The target is an AraC family transcriptional regulator from Clostridium perfringens, possibly just one domain of it.

Target sequence: MVREIINYLKENYKEEISIDHICNHVAFSKYYTCRTFKKVTGQTILDYINHIRCINARNLILYNGYTISESAYKSGFNNLSYFSKTYKKYMGLLPSEEKNT

Starting minibinder sequence: MSPEERREEAIEALLEAKQDLDDEIDALMDNAPELGLTDAQVERRGDALYSQIDRIDRRIARLRAQ

The predicted pose of the binder on its target:
């Protein structure tokens, strides 16, 4: 179950993801599914999605020549203010600070 | 403020509310034993929070479709 969810997230995080849609692939409640996911991964499903989106955005900023805005939207974020806050939470610095050498 | 800027501020607020609800679910998972909640109470409470998240997701999708 959890490995299937991780694979789904890794393949789909750039698009809108619904907990409802994920749980339709498993025969369990939303709460049980997410509790089991956290037990294995250490994170809620939402936090996991946000985390992998930030990893992708960082690679786009640092190694692929994209602007901060382009990198956020290509990684599945749909709001730049929320992206910046979320990025700092997981990466420890703002996206704008990544290119300070 | 332009309609576009107002929409983006609304989406930001909804995303923050969604994160707050997810943080409540996270805390519920961590604290249920200390709160004396039964398994049924925990599951009902968690599923209600996820229903609120689903409603937020629908609102965001509607704003993006405008």
């Amino acid at each position: 179950m959890v490995r299937e969810i991780i694979n789904y997230l890794k393949e789909n995080y750039k698009e809108e993801i619904s907990i409802d849609h994920i749980c339709n692939h498993v025969a369990f409640s939303k709460y049980y599914t997410c509790r089991t996911f956290k037990k294995v991964t250490g994170q809620t499903i939402l936090d996991y999605i946000n985390h992998i989106r930030c990893i992708n955005a960082r690679n786009l900023i640092l190694y692929n020549g994209y602007t901060i805005s382009e990198s956020a939207y290509k990684s599945g974020f749909n709001n730049l203010s929320y992206f910046s806050k979320t990025y700092k939470k997981y990466m420890g610095l703002l996206p704008s600070e990544e290119k300070n050498t | 403020m332009s309609p576009e800027e107002r929409r983006e501020e609304a989406i930001e607020a909804l995303l923050e509310a969604k994160q707050d609800l997810d943080d409540e679910i996270d805390a519920l998972m961590d604290n249920a034993p200390e709160l004396g909640l039964t398994d049924a109470q925990v599951e009902r409470r968690g599923d209600a929070l996820y229903s609120q998240i689903d409603r937020i997701d629908r609102r965001i999708a509607r704003l993006r479709a405008q």

All structures and binding effects described here were predicted by computation, and none was measured in a laboratory.

The first design made the swap Glu12→Asp in the binder's first helix, where the glutamate lay against the target's Ser81 and hydrogen-bonded to it. It was predicted to bind far more weakly than the starting sequence, which remained the baseline. The aspartate rested on the target's Asn79 instead, probably because it was too short to keep the bond to Ser81.

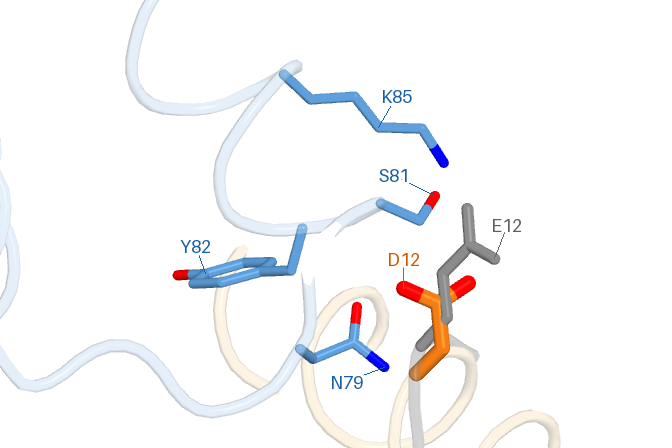
Glu12→Asp near the target's Asn79 and Ser81, with the old side chain in gray, the new one in orange and target residues in blue. Each close-up shows one of several predicted models, with close polar atoms joined by dashes; the discussion ignores those that don't recur across predictions.

Leu28→Asn replaced a first-helix leucine that leaned on the target's Tyr31. This design came out behind in the prediction. The asparagine made no lasting contact with the target, suggesting that the aromatic ring is better served by a greasy neighbor than by a small amide.

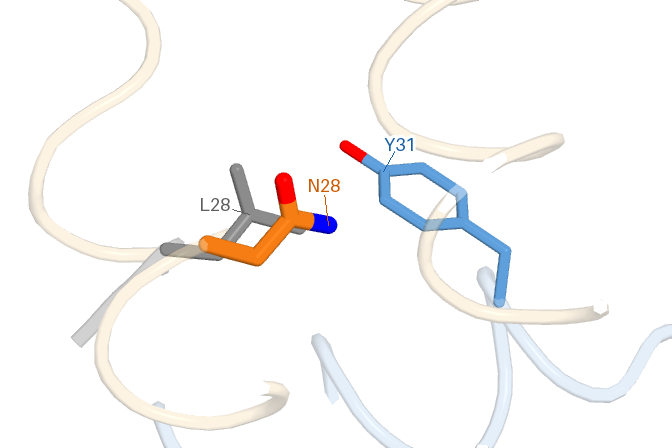
Leu28→Asn beside the target's Tyr31.

Glu12→Arg reversed the charge of the residue bonded to the target's Ser81. Predicted binding was much weaker, and the binder could not be placed reliably on the target. Repulsion from the target's nearby Lys85 is plausible, but there were no trustworthy contacts to check that against.

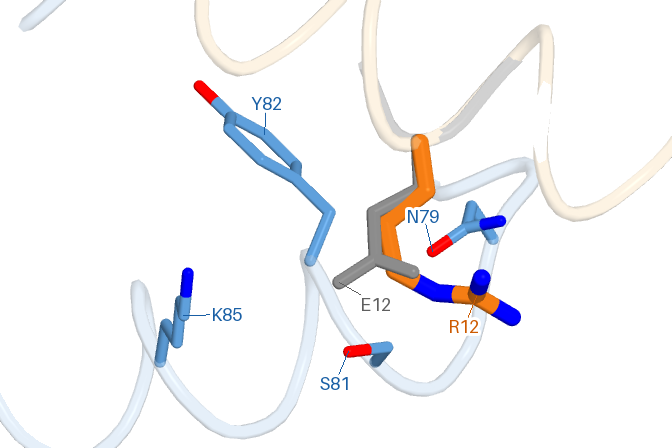
Glu12→Arg, laid onto the baseline's pose, near the target's Ser81 and Lys85.

On the second helix, Tyr50→Arg exchanged a ring that nestled among the target's Ile19, Lys30, Tyr31 and Cys34. The design fell far behind in the prediction. Arginine only grazed the last three, and the binder's Met29, Glu43 and Asp47 lost contacts with the target's Tyr31 and Ser29. A flexible cation was probably a poor filling for a largely nonpolar patch bordered by a lysine.

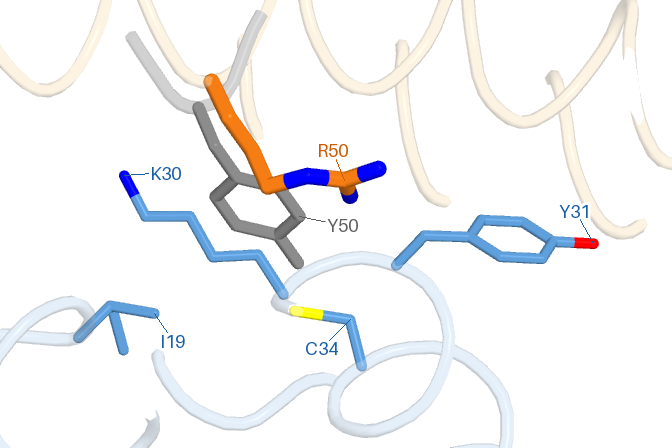
Tyr50→Arg among the target's Ile19, Lys30, Tyr31 and Cys34.

The next design combined Leu15→Asp, Asp26→His and Ile60→Lys. Leu15 had rested on the target's Asn79 and Tyr82, and Ile60 had brushed its Asn78. Asp26 had lain against the target's Thr44 and formed a salt bridge with its Lys38, close to its like-charged Asp47. The combination was predicted to bind far more weakly. Asp15 hydrogen-bonded to the target's Asn79, His26 bonded to its Lys38 and Asp47, and Lys60 paired with its Glu16, but the binder's Glu8 and Gln19 each lost a hydrogen bond. Putting a charge on the nonpolar site at position 15 may have been costly, though no swap was isolated.

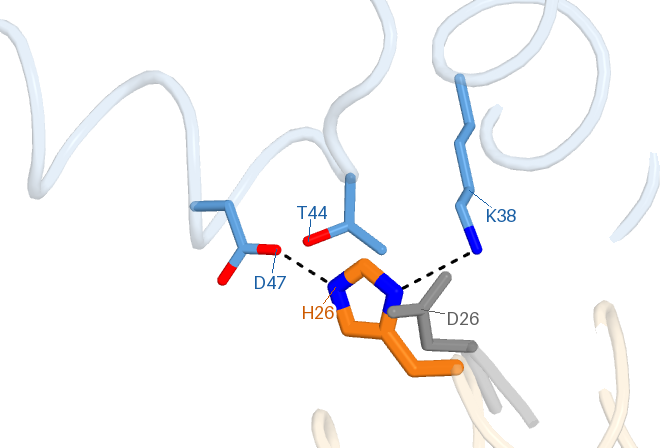
Asp26→His with the target's Lys38, Thr44 and Asp47.

Gln19→Ala, Asp47→Asn and Arg59→Glu came together. Gln19 had hydrogen-bonded to the target's Asp47, Asn50 and Tyr82, the binder's own Asp47 had bonded to the backbone of the target's Tyr31, and Arg59 had no regular partner. In the prediction this design finished far behind. Ala19 and Asn47 made only glancing contacts, and Glu59 stayed clear of the target. Losing hydrogen bonds from both helices at once was a likely cause.

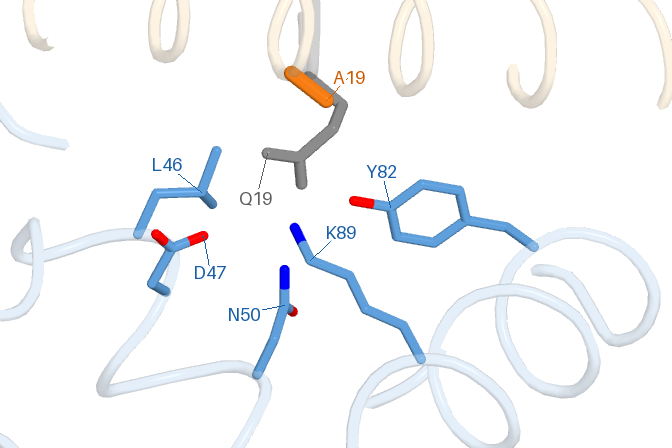
Gln19→Ala near the target's Asp47, Asn50 and Tyr82.

Asp26→Ser removed the first-helix carboxylate that sat between the target's Lys38, Thr44 and Asp47. This design was predicted to bind more tightly and became the baseline. Serine held the target's Lys38 through side-chain and backbone hydrogen bonds. It apparently kept a grip on the lysine while relieving repulsion from the target's Asp47, which would make the salt bridge worth giving up.

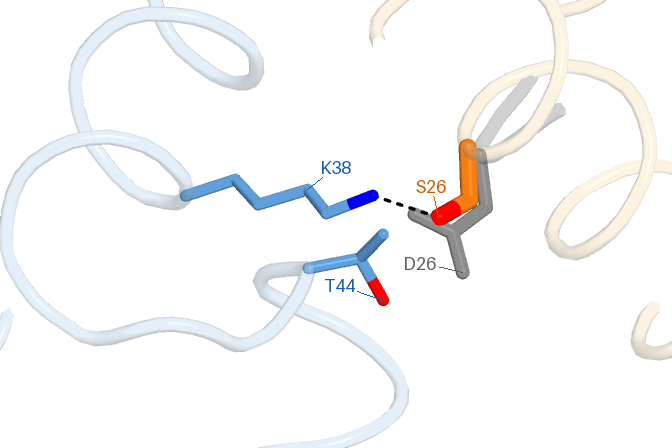
Asp26→Ser with the target's Lys38 and Thr44.

Gln19→Ala then appeared alone, removing the amide bonded to the target's Asp47, Asn50 and Tyr82. The design was predicted to bind more weakly than the new baseline. Alanine scarcely reached the target's Leu46 and Tyr82, and the binder's Leu28 slipped off the target's Tyr31. Glutamine can both donate and accept hydrogen bonds, which likely suits this polar cluster.

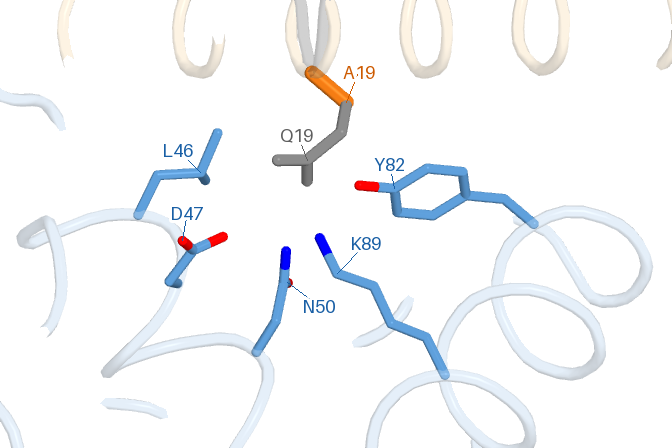
Gln19→Ala facing the target's Leu46, Asp47, Asn50 and Tyr82.

Met29→Ile changed a residue near the end of the first helix that lay across the target's Tyr31, Cys34, Arg35 and Lys38. It came out ahead in the prediction and was carried forward. Isoleucine touched the same residues, while the binder's Ile25 lost contact with Tyr31, so the contacts do not explain the gain. Perhaps the stiffer, branched side chain gave up less freedom on binding.

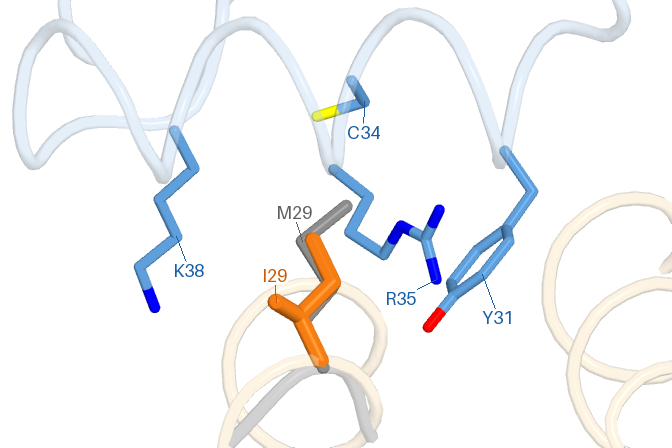
Met29→Ile against the target's Tyr31, Cys34, Arg35 and Lys38.

Gly46→Lys added a long side chain where the second helix just skimmed the target's Tyr31. The prediction put this design far behind. Lysine lay against the ring, but the binder's Leu28 and Ile29 lost their hold on it, and Ser26 lost its backbone bond to the target's Lys38. The glycine probably left room that Tyr31 needed.

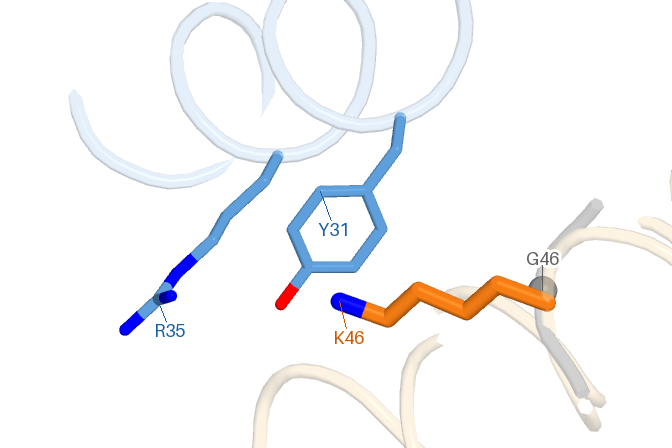
Gly46→Lys near the target's Tyr31 and Arg35.

Another design joined Asp22→Tyr, Glu43→Gln and Arg64→Lys. Asp22 had hydrogen-bonded to the target's Thr44 and touched its Leu46, Glu43 had bonded to its Ser29 and touched its Tyr31, and Arg64 had bonded to the backbone of its Asn78. Binding was predicted to be much weaker. Lys64 still bonded to Asn78, but Tyr22 and Gln43 kept only packing contacts, and the binder's Gln19 let go of the target's Asn50. The lost hydrogen bonds may have outweighed removing an acid near the target's Asp47, though the swaps cannot be separated.

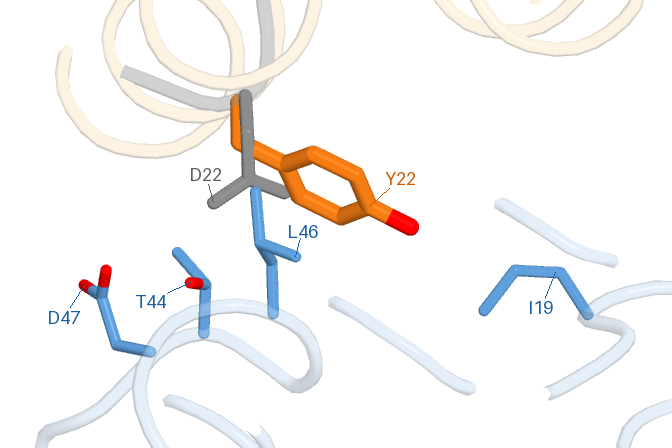
Asp22→Tyr by the target's Thr44, Leu46 and Asp47.

Glu8→Gln, Glu12→Ala and Val42→Ala followed as a set. In the baseline, Glu8 hydrogen-bonded to the target's Asn79, Glu12 touched its Ser81 and paired with its Lys85, and Val42 rested on its Tyr31. The design was predicted to bind more tightly, and all three swaps entered the baseline. Gln8 and Ala42 kept their predecessors' contacts, while Ala12 made only light ones. The binder's Asp39 gained a salt bridge to the target's Arg35, and Arg64 traded its bond to the target's Asn78 backbone for a salt bridge to the target's Glu16. Smaller side chains may have let the helices settle, but no single swap can take the credit. Glu12 was evidently dispensable here, so the earlier aspartate probably did harm beyond losing the Ser81 bond.

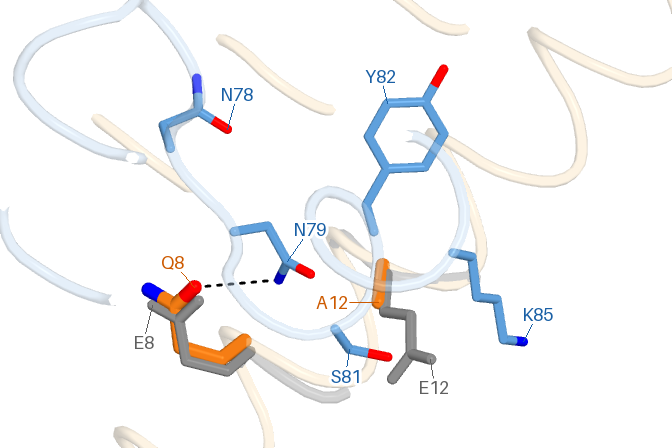
Glu8→Gln and Glu12→Ala near the target's Asn79, Ser81 and Lys85.

Asp30→Glu lengthened a first-helix acid that formed a salt bridge with the target's Lys38. Predicted binding was essentially unchanged, and the baseline stood. Glutamate kept the bridge and added some packing on the lysine, while the binder's Ser26 lost its backbone bond to it, so the effects may have cancelled.

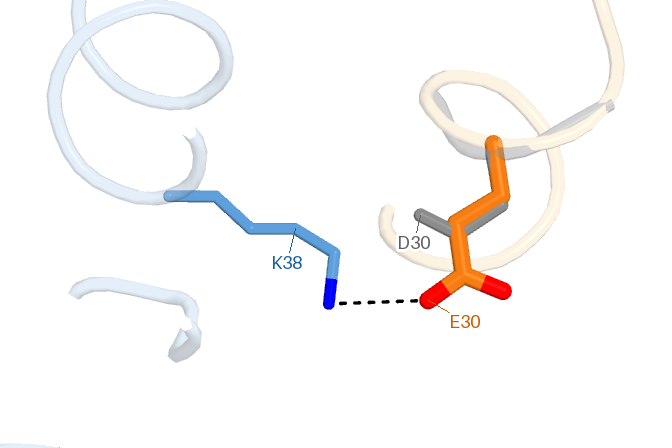
Asp30→Glu with the target's Lys38.

Ala12→Glu, Ile29→Phe and Asp30→Glu were then combined. Ala12 had brushed the target's Asn79 and Ser81, Ile29 had covered its Tyr31, Cys34, Arg35 and Lys38, and Asp30 had paired with that lysine. This design came out behind in the prediction. Glu12 regained the target's Ser81 and Lys85, and Phe29 and Glu30 kept the old partners, but the binder's Gln19, Ser26 and Asp39 each lost a polar contact. Since Asp30→Glu was neutral alone, suspicion falls on the bulky ring or the restored glutamate.

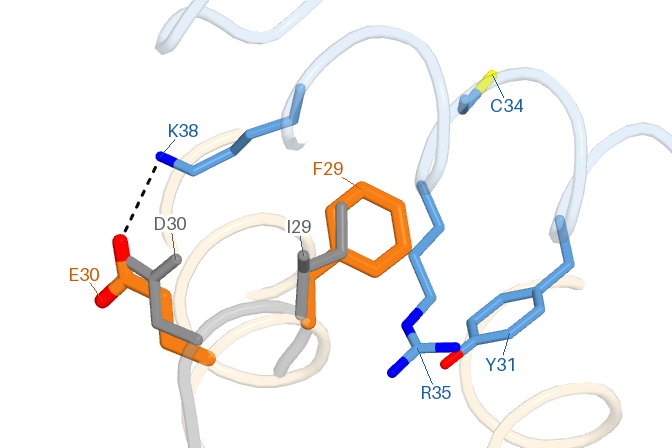
Ile29→Phe and Asp30→Glu with the target's Tyr31, Cys34, Arg35 and Lys38.

Asp39→Tyr replaced the second-helix acid paired with the target's Arg35. It came out about level in the prediction and was not kept. Tyrosine lay against the target's Tyr31 and Arg35, while the binder's Tyr50 lost touch with Tyr31. The new packing seems to have roughly made up for what was lost.

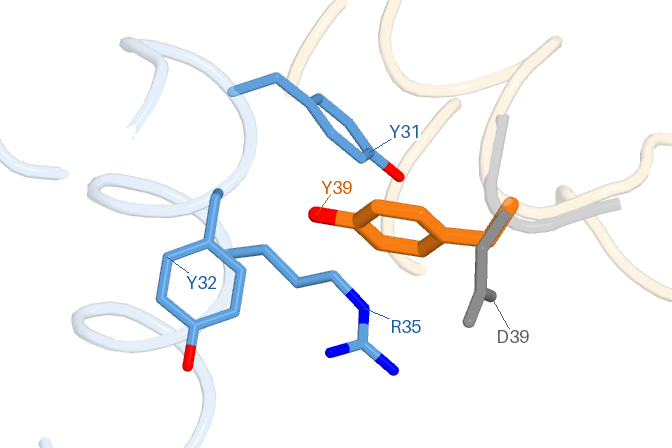
Asp39→Tyr near the target's Tyr31, Tyr32 and Arg35.

Tyr50→Phe took the hydroxyl off the ring seated among the target's Ile19, Lys30, Tyr31 and Cys34. The design was predicted to bind about as tightly as the baseline, which kept its tyrosine. Phenylalanine held all the same partners. Taken with the arginine result, this suggests that the ring does the work.

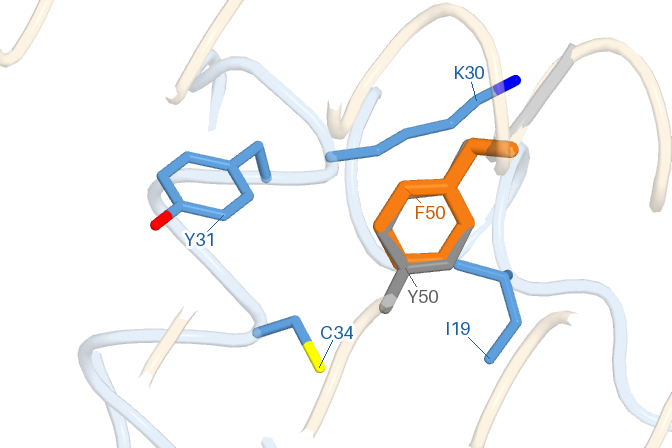
Tyr50→Phe among the target's Ile19, Lys30, Tyr31 and Cys34.

A further design carried Gln19→His, Ser26→Asp and Ile29→Leu. These altered the glutamine bonded to the target's Asp47, Asn50 and Tyr82, the serine bonded to its Lys38, and the isoleucine lying between its Tyr31 and Lys38. Much weaker binding was predicted. His19 made none of the glutamine's hydrogen bonds, Asp26 restored both the Lys38 salt bridge and the like-charge approach to the target's Asp47, and Leu29 kept the same neighbors. The single swaps at positions 19 and 26 make those two changes the likelier causes.

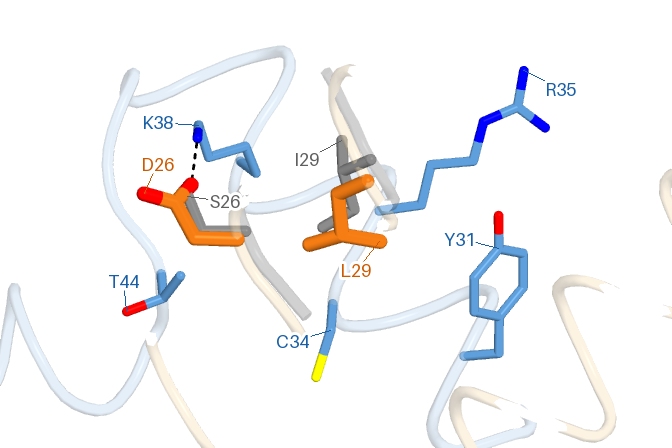
Ile29→Leu and Ser26→Asp with the target's Tyr31, Cys34, Lys38 and Thr44.

Gln8→Glu, Ser26→Glu and Tyr50→Lys changed the residues holding, respectively, the target's Asn79, its Lys38 and the patch around its Ile19 and Cys34. The design ended far behind in the prediction. Glu8 kept the Asn79 bonds, and Glu26 paired with Lys38 but sat near the target's Asp47. Lys50 touched only the target's Lys30, and the binder's Arg64 lost its salt bridge. Losing the ring and restoring an acid at position 26 probably both contributed.

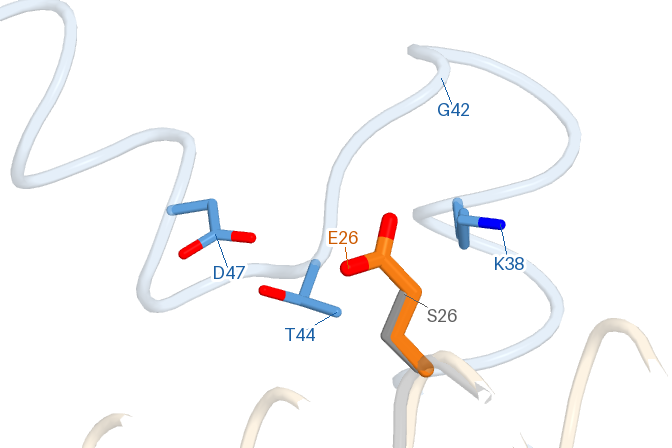
Ser26→Glu near the target's Lys38, Thr44 and Asp47.

Ile11→Lys, Leu15→Glu and Gln19→Leu ran along one face of the first helix. Ile11 had skimmed the target's Asn78 and Asn79, Leu15 had rested on its Asn79 and Tyr82, and Gln19 had bonded to its Asp47, Asn50 and Tyr82. This design was predicted to bind far more weakly. Lys11 found no stable partner, Glu15 kept only Tyr82, and Leu19 lay on the target's Leu46 and Tyr82 without hydrogen bonding. The binder's Gln8 and Arg64 also lost contacts. The swaps likely mismatched the surface, placing charge at a packing site and hydrocarbon at a polar one.

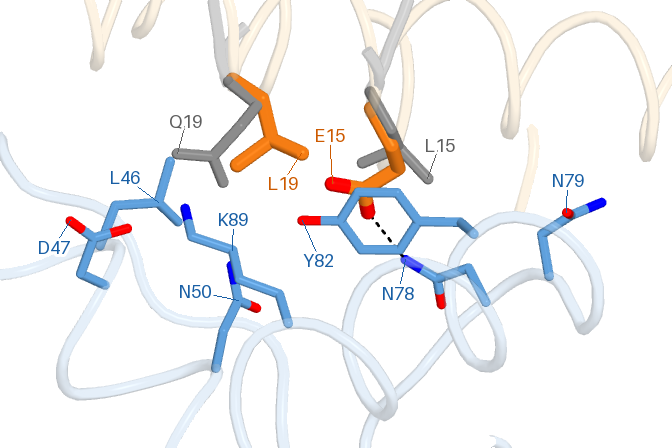
Gln19→Leu and Leu15→Glu with the target's Leu46, Asp47, Asn50, Asn79 and Tyr82.

The best design overall carried Glu8→Gln, Glu12→Ala, Asp26→Ser, Met29→Ile and Val42→Ala. It had a confidently modelled interface and was predicted to bind far more tightly than the starting minibinder.

Final sequence: MSPEERRQEAIAALLEAKQDLDDEISALIDNAPELGLTDAQAERRGDALYSQIDRIDRRIARLRAQ

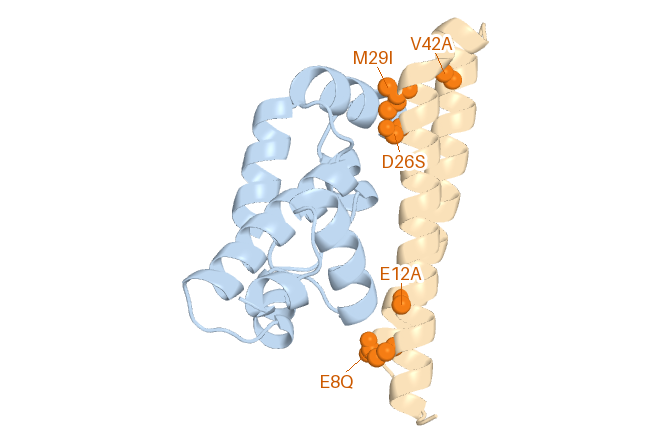
The final complex, with the target in pale blue, the binder in pale orange and the side chains that differ from the start as orange spheres.

The predictions favor a binder that surrounds the target's Tyr31 with nonpolar side chains without crowding it. That means an aromatic ring at binder position 50, leucine at 28, isoleucine at 29 and the room left by glycine at 46. They also favor glutamine at 19 for the target's Asp47, Asn50 and Tyr82, and a small, neutral serine at 26 for its Lys38. Either acid served at position 30, and either aspartate or tyrosine at 39. Support for leucine at 15, glutamine at 8, alanine at 12 and 42, and the hydrogen-bonding acids at 22, 43 and 47 comes only from combined swaps. The changes to avoid, by these predictions, are a positive charge at 50, lysine at 46, aspartate or arginine at 12, loss of the amide at 19, and an acid at 26, where a salt bridge to the target's Lys38 brings a like charge close to its Asp47.